# Swaps in a minibinder against a DUF3139 protein

The target is a DUF3139 domain-containing protein from Viridibacillus.

Target sequence: MIYKNRVMEYLVAEKGYNKEEIKEIKGVWGKNLPPFYTTVIFKDEPSIIYSYFAHNDIKQFEYRSLNNEVNLKSSDLKHYEPY

Starting binder: NLDDMSKPAQEGMIETAAGLVADVGEEAVNLLLNGTEEEFVDYMAKNVGKVDPDVLGLSEAELKEILRLIYRVLIADIRRRRAAQ

Folding the sequences together gives this model.
Amino acid sequence: MIYKNRVMEYLVAEKGYNKEEIKEIKGVWGKNLPPFYTTVIFKDEPSIIYSYFAHNDIKQFEYRSLNNEVNLKSSDLKHYEPY
Amino acid sequence: NLDDMSKPAQEGMIETAAGLVADVGEEAVNLLLNGTEEEFVDYMAKNVGKVDPDVLGLSEAELKEILRLIYRVLIADIRRRRAAQ
Repeated sequence: MIYKNRVMEYLVAEKGYNKEEIKEIKGVWGKNLPPFYTTVIFKDEPSIIYSYFAHNDIKQFEYRSLNNEVNLKSSDLKHYEPY
Repeated sequence: NLDDMSKPAQEGMIETAAGLVADVGEEAVNLLLNGTEEEFVDYMAKNVGKVDPDVLGLSEAELKEILRLIYRVLIADIRRRRAAQ
């Protein structure tokens, strides 16, 4: 819960989101690098998953399309944060 | 493969992994610095669910495999920093 809470607090307090705008926040553990991080899906953009490091400074480090869109640009994204 | 990541992403990953160990507690940090991989992995496997319950969806074997990866990443970073002094 610590890392999900850190990301939610960042989104609400620093970026100005309402909690109601968030569809999902989830901790991810994997056998590949990075082995541990947090993902967010926003309700108004359900096909995009955003990945954050949630220690010290919250950093969005990746985005990807759940629909396998190949020409996705950061300028097309509603919640992109430059890393 | 660590070399496939950008340098900022490598740093973010390392900071996040180190923060996870510190959030588990002083014994986890002690085992990282002074213990064996097996001692660290066994301790972390028993305790990490207290800081992130999402890990409880993993089997013990899967969790330990990921914890070995975390250990190796952190040990490599510690050795690198010490060599640079």

Nothing here was measured: every structure and every effect on binding is a computer prediction.

## M13Q, D54N and L63M

Which is predicted to bind more tightly, the M13Q, D54N, L63M variant or the starting design?

The starting design, by far. Its Met13 lies against target Leu33, Pro34, Pro35 and Phe53, its Asp54 pairs with target Lys4, and its Leu63 touches target Trp29. The variant cannot be placed reliably. Polar glutamine may suit that greasy patch poorly, but no swap is tested alone.

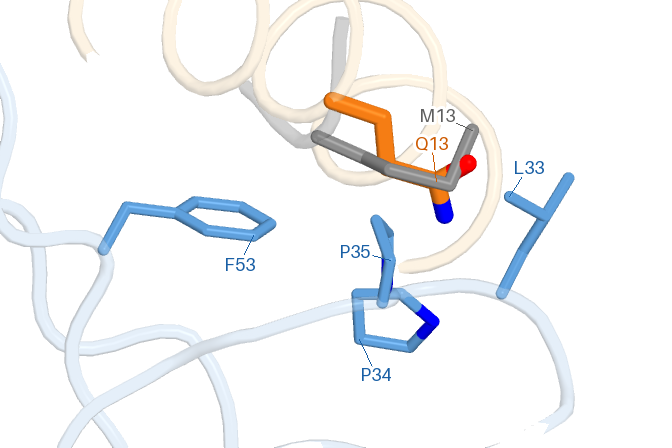
M13Q near target Leu33, Pro34, Pro35 and Phe53, with the old side chain gray, the new one orange and target residues blue. Throughout, dashed lines are the polar contacts of just the one model drawn; only those that persist from model to model count as bonds in the text.

## L20R

What happens to binding if L20R is introduced?

Predicted binding falls sharply. Binder Leu20, in helix 1, nestles among target Tyr3, Trp29 and Phe36, and with arginine no dependable complex emerges. This aromatic cluster probably cannot accommodate a long, charged side chain.

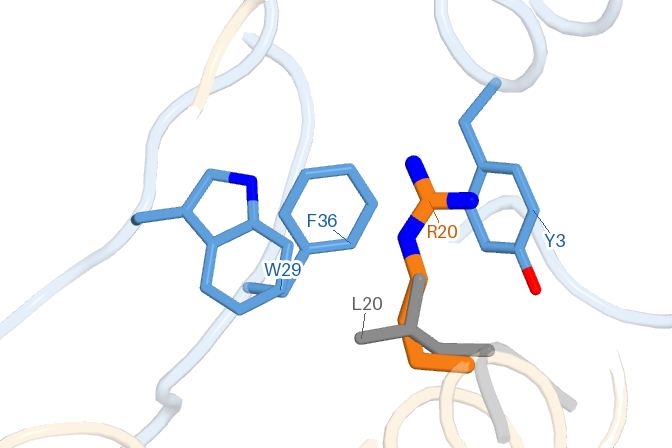
L20R beside target Tyr3, Trp29 and Phe36.

## D52R and I66F

Say we engineer in D52R and I66F: gain, loss or no real change?

A large predicted loss. The binder's loop residue Asp52 hydrogen-bonds to target Trp29, while its Ile66 covers target Trp29, Gly30 and Lys31. The variant's placement is uncertain, and either bulkier residue could be crowding the tryptophan.

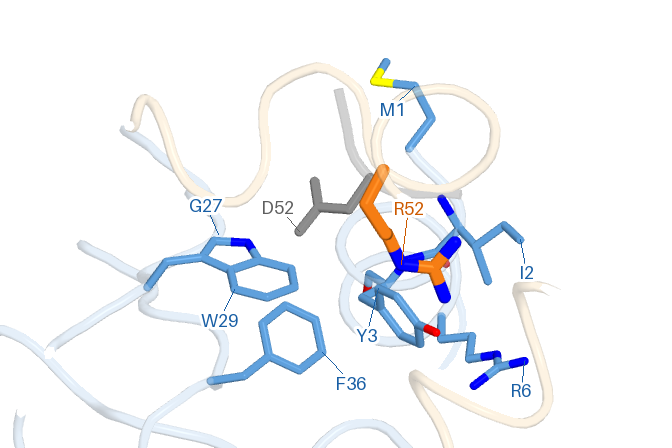
D52R, overlaid on the earlier pose, near target Tyr3, Trp29 and Phe36.

## A9F, T16N and V55T

Would a variant with A9F, T16N and V55T lose grip on the target?

No, its predicted grip tightens, and it becomes the running best. Binder Ala9 hardly reaches the target, whereas Phe9 meets target Pro34, Phe53, Phe61 and Tyr83. Binder Asn16 keeps threonine's contacts with target Phe36 and Phe53 and adds hydrogen bonds to the backbone of target Phe36, Ala54 and His55. Binder residue 55 touches target Trp29 either way. Both helix 1 swaps plausibly help, though their shares are unknown.

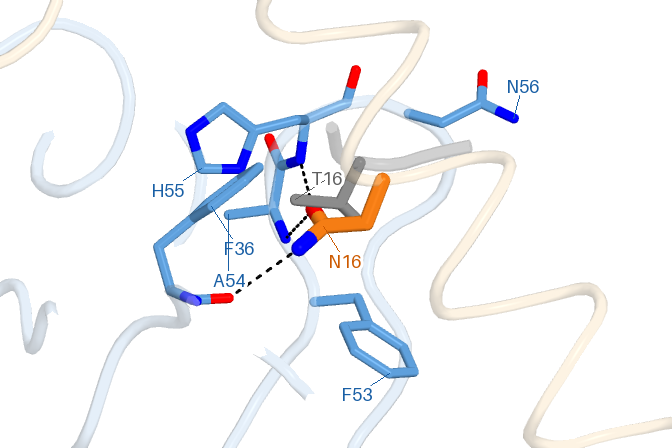
T16N among target Phe36, Phe53, Ala54 and His55.

## A17L

Is it fair to say that A17L outperforms the running best?

Yes, it is predicted to bind better, and it is carried forward. Binder Ala17 touches target Phe36, while Leu17 reaches target Pro35. Binder Leu69 also settles against that proline, and binder Val51 gains a backbone hydrogen bond to target Ile2. A few other contacts fade, but the larger hydrophobic side chain seems to improve the overall fit.

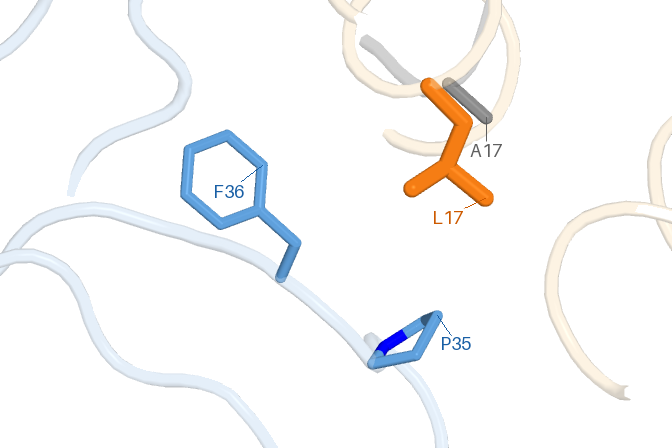
A17L beside target Pro35 and Phe36.

## T36S

Which holds the target more tightly, the T36S variant or the running best?

Neither; their predictions look equivalent, so the swap is dropped. At binder position 36, in a loop, neither threonine nor serine makes lasting contact with the target.

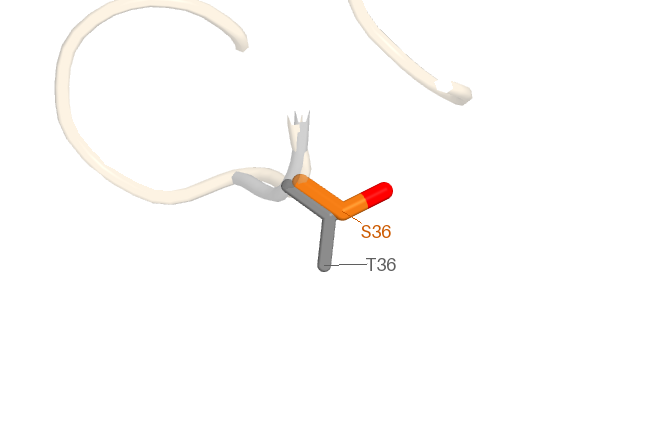
T36S, with no target residue near enough to draw.

## P8R, M13F and L20W

How does binding respond to P8R, M13F and L20W?

It is predicted to decrease steeply. In the running best, binder Pro8 forms a backbone hydrogen bond with target Tyr83, while binder Met13 and Leu20 fill hydrophobic patches. The variant finds no trustworthy position. Larger rings may overfill those patches, although the arginine could also contribute.

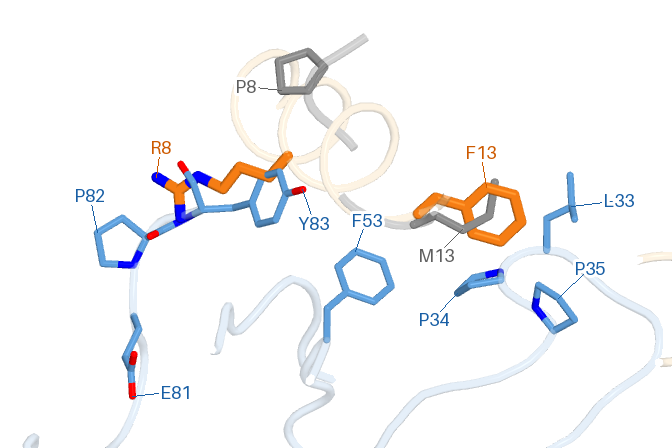
P8R and M13F, overlaid on the earlier pose, near target Leu33, Pro34, Phe53 and Tyr83.

## P8A, V51T and D52G

Suppose we make P8A, V51T and D52G: is that a gain, a loss or neither?

A predicted loss. Binder Ala8 preserves the bond to target Tyr83, but binder Thr51 lacks valine's backbone hydrogen bonds to target Met1 and Ile2. Binder Gly52 has no side chain to bond with target Trp29. The cost probably arises at these two neighbors.

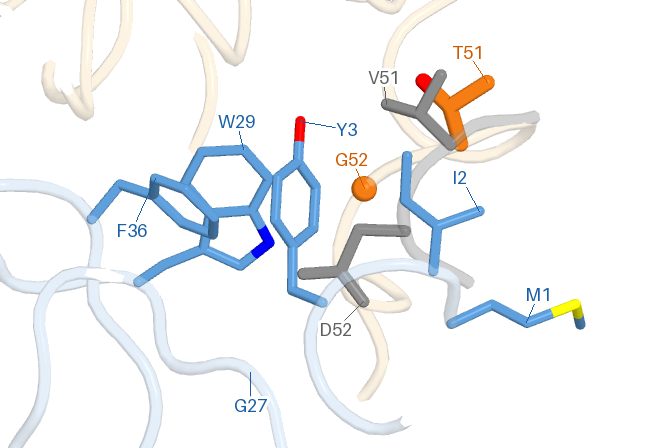
D52G and V51T near target Met1, Ile2, Tyr3 and Trp29.

## T36S and A61E

If T36S and A61E were made together, would the grip loosen?

No, the predicted grip stays about the same, and neither swap is kept. Both binder positions stay clear of the target before and after, which likely explains why the added charge matters little.

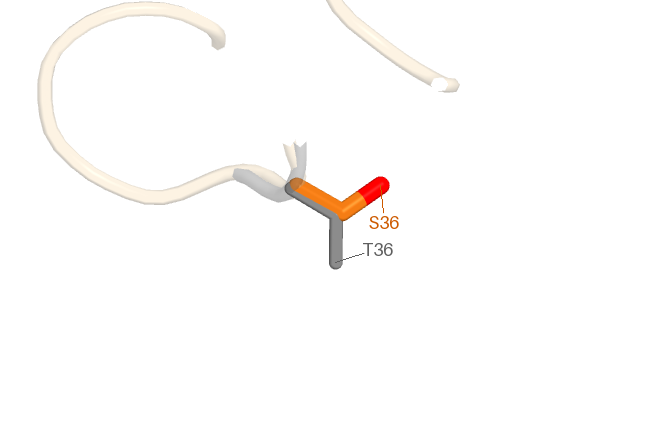
T36S, with no target residue in range.

## F9L and A76R

Does the variant with F9L and A76R outperform the running best?

It does in the prediction, and both swaps are kept. Binder Leu9 holds target Phe53 and Phe61 as phenylalanine did, trading target Pro34 for Tyr83. Binder Met13 regains target Pro35, and binder Ile70 reaches target Trp29. Leucine may fit the aromatic patch more comfortably. Binder residue 76 makes no persistent contact in either form, but arginine's contribution cannot be excluded.

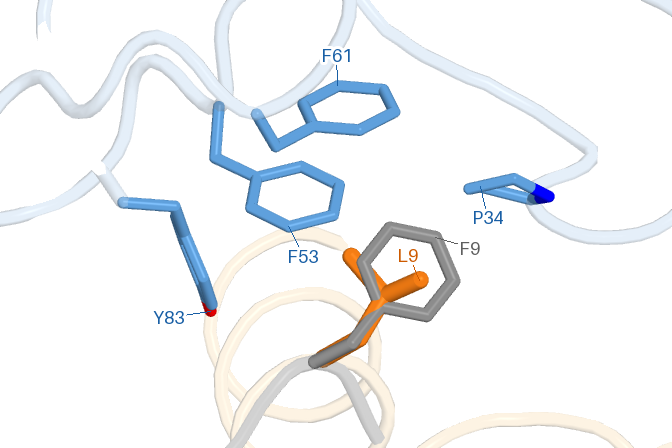
F9L among target Pro34, Phe53, Phe61 and Tyr83.

## L2K and T55V

Compare the L2K, T55V variant with the running best: which binds more tightly?

They are predicted to be level, so the running best stands. Binder Lys2 leans on target Leu33 as leucine did, perhaps through its hydrocarbon stem. Binder Val55 touches target Trp29 like the similarly shaped threonine, suggesting that V55T added little earlier.

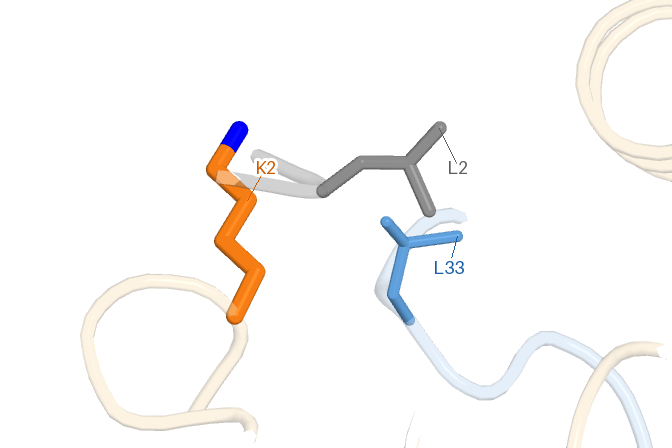
L2K beside target Leu33, with the old binder overlaid on the new pose.

## L9K, D52E and L67H

What do L9K, D52E and L67H do to binding?

Predicted binding decreases. Binder Lys9 hydrogen-bonds to the backbone of target Phe61 but gives up leucine's packing against target Phe53 and Phe61. Binder Glu52 still touches target Tyr3 and Trp29, without aspartate's hydrogen bond. Binder residue 67 only grazes target Trp29 either way, so the first two swaps are the likelier causes.

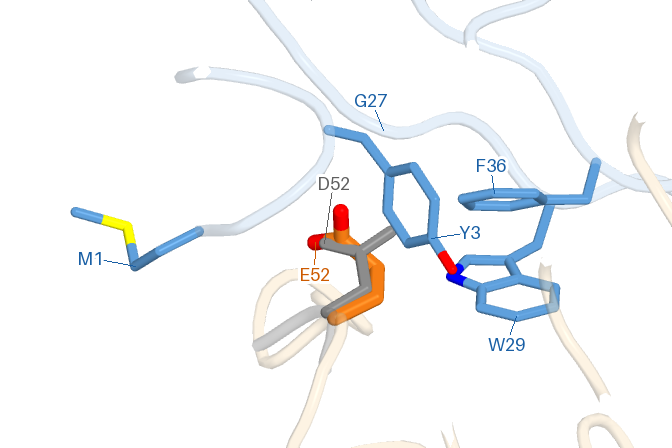
D52E near target Tyr3, Trp29 and Phe36.

## N16G

Say we build in N16G: gain, loss or little change?

Loss, according to the prediction. Binder Asn16 hydrogen-bonds to the backbone of target Phe36 and Ala54 and rests against target Phe53, whereas glycine merely brushes target His55. Losing those contacts probably hurts, and glycine may also destabilize helix 1.

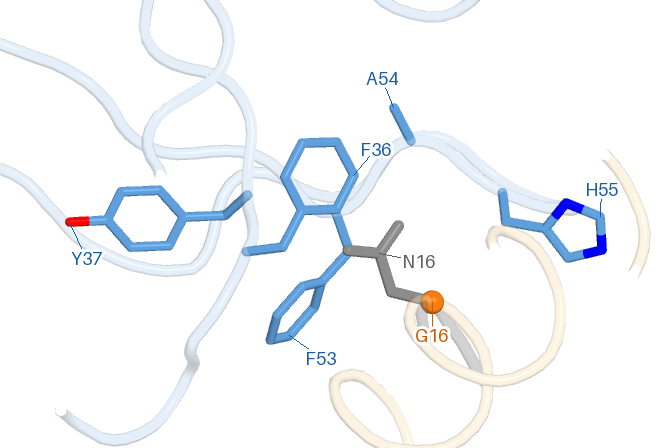
N16G near target Phe36, Phe53, Ala54 and His55.

## E15Q, D23E and D52I

Would E15Q, D23E and D52I weaken the binder's hold?

Yes, its predicted hold loosens greatly. Binder Glu23 keeps the salt bridge to target Arg6 but loses aspartate's hydrogen bond to target Tyr3. Binder Ile52 lies against target Tyr3, Trp29 and Phe36 but cannot hydrogen-bond to the tryptophan. Binder residue 15 stays peripheral. The added hydrophobic contact apparently fails to replace the lost polar ones.

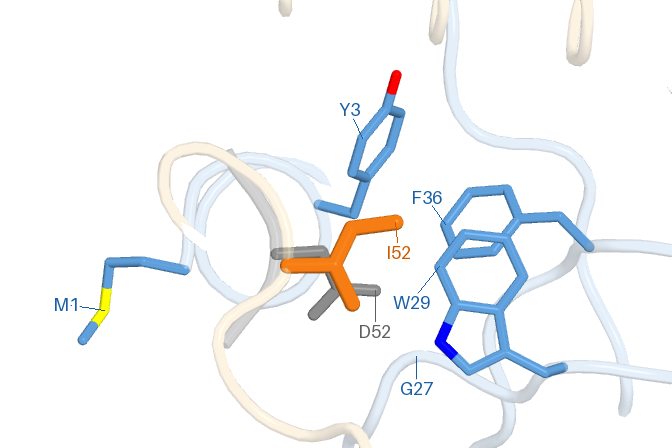
D52I among target Tyr3, Trp29 and Phe36.

## D54E and I66H

Is it true that the D54E, I66H variant beats the running best?

No, it is predicted to underperform badly. Binder Glu54 gains a salt bridge to target Lys4 but loses the hydrogen bond to the backbone of target Gly27. Binder His66 bonds to the backbone of target Gly30 but leaves target Lys31. Binder Asp52 also lets go of target Trp29, so the new bonds may come at the expense of the surrounding fit.

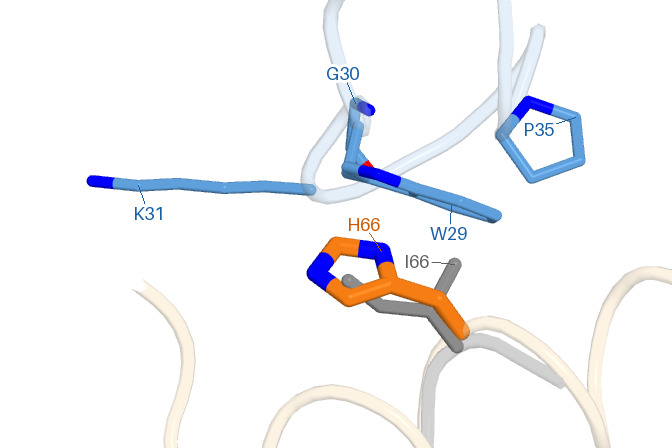
I66H beside target Trp29, Gly30 and Lys31.

## N16H

Between the N16H variant and the running best, which is the tighter binder?

The running best, as predicted by the model. Binder His16 retains the backbone hydrogen bonds to target Phe36 and Ala54 and adds packing, so its own contacts do not explain the loss. Elsewhere, binder Met13, Asp23 and Ile70 lose some packing. The ring may nudge the binder aside; together with glycine's result, this suggests that size matters here.

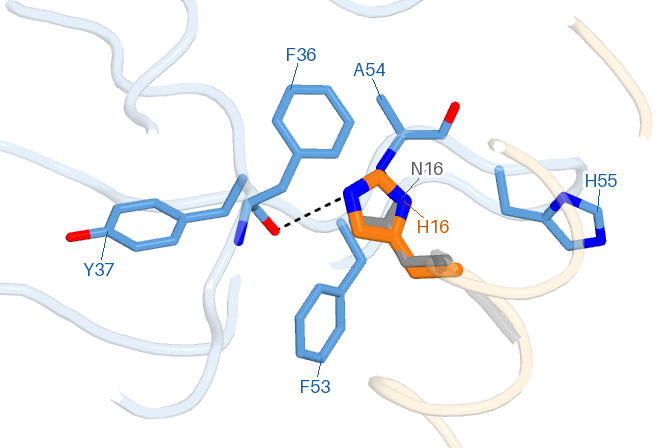
N16H near target Phe36, Phe53 and Ala54.

## The resulting design

The best design overall comes from the F9L and A76R step. It differs from the start by A9L, T16N, A17L, V55T and A76R, and is predicted to bind far better, with a confidently modelled interface.

Final binder: NLDDMSKPLQEGMIENLAGLVADVGEEAVNLLLNGTEEEFVDYMAKNVGKVDPDTLGLSEAELKEILRLIYRVLIRDIRRRRAAQ

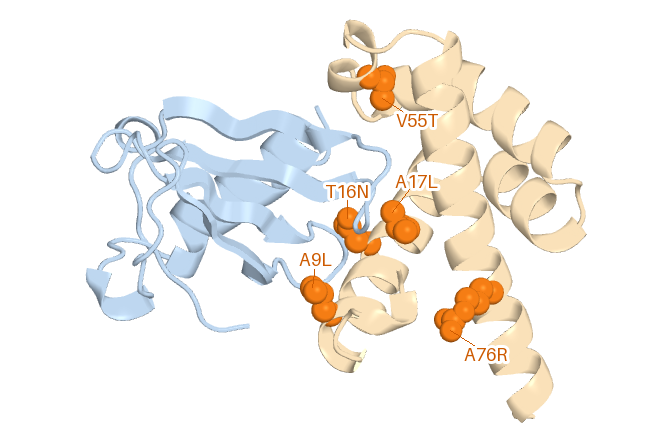
The whole final complex, with the target pale blue, the binder pale orange and side chains changed from the start as orange spheres.

## What this target wants

The predictions favor medium-sized hydrophobic side chains along binder helix 1: Leu9 against target Phe53, Phe61 and Tyr83, Met13 and Leu17 around target Pro35, and Leu20 among target Tyr3, Trp29 and Phe36. Binder Ile66, Leu69 and Ile70 extend this cover across the target from Trp29 to Pro35.

They also favor short polar side chains at particular spots on the binder: Asn16 for the backbone of target Phe36 and Ala54, Asp23 for target Tyr3 and Arg6, Asp52 for target Trp29, and Asp54 for the backbone of target Gly27. Binder Val51 pairs its backbone with the target's N-terminus. Binder positions 2, 36, 55 and 61 appear tolerant of the swaps tried.

The clearest things to avoid in the binder are arginine at 20 and glycine or histidine at 16. Every variant replacing binder Met13, Asp52, Asp54 or Ile66 also has weaker predicted binding, though always with other swaps present. Extra bulk or a new hydrogen bond does not by itself improve the prediction.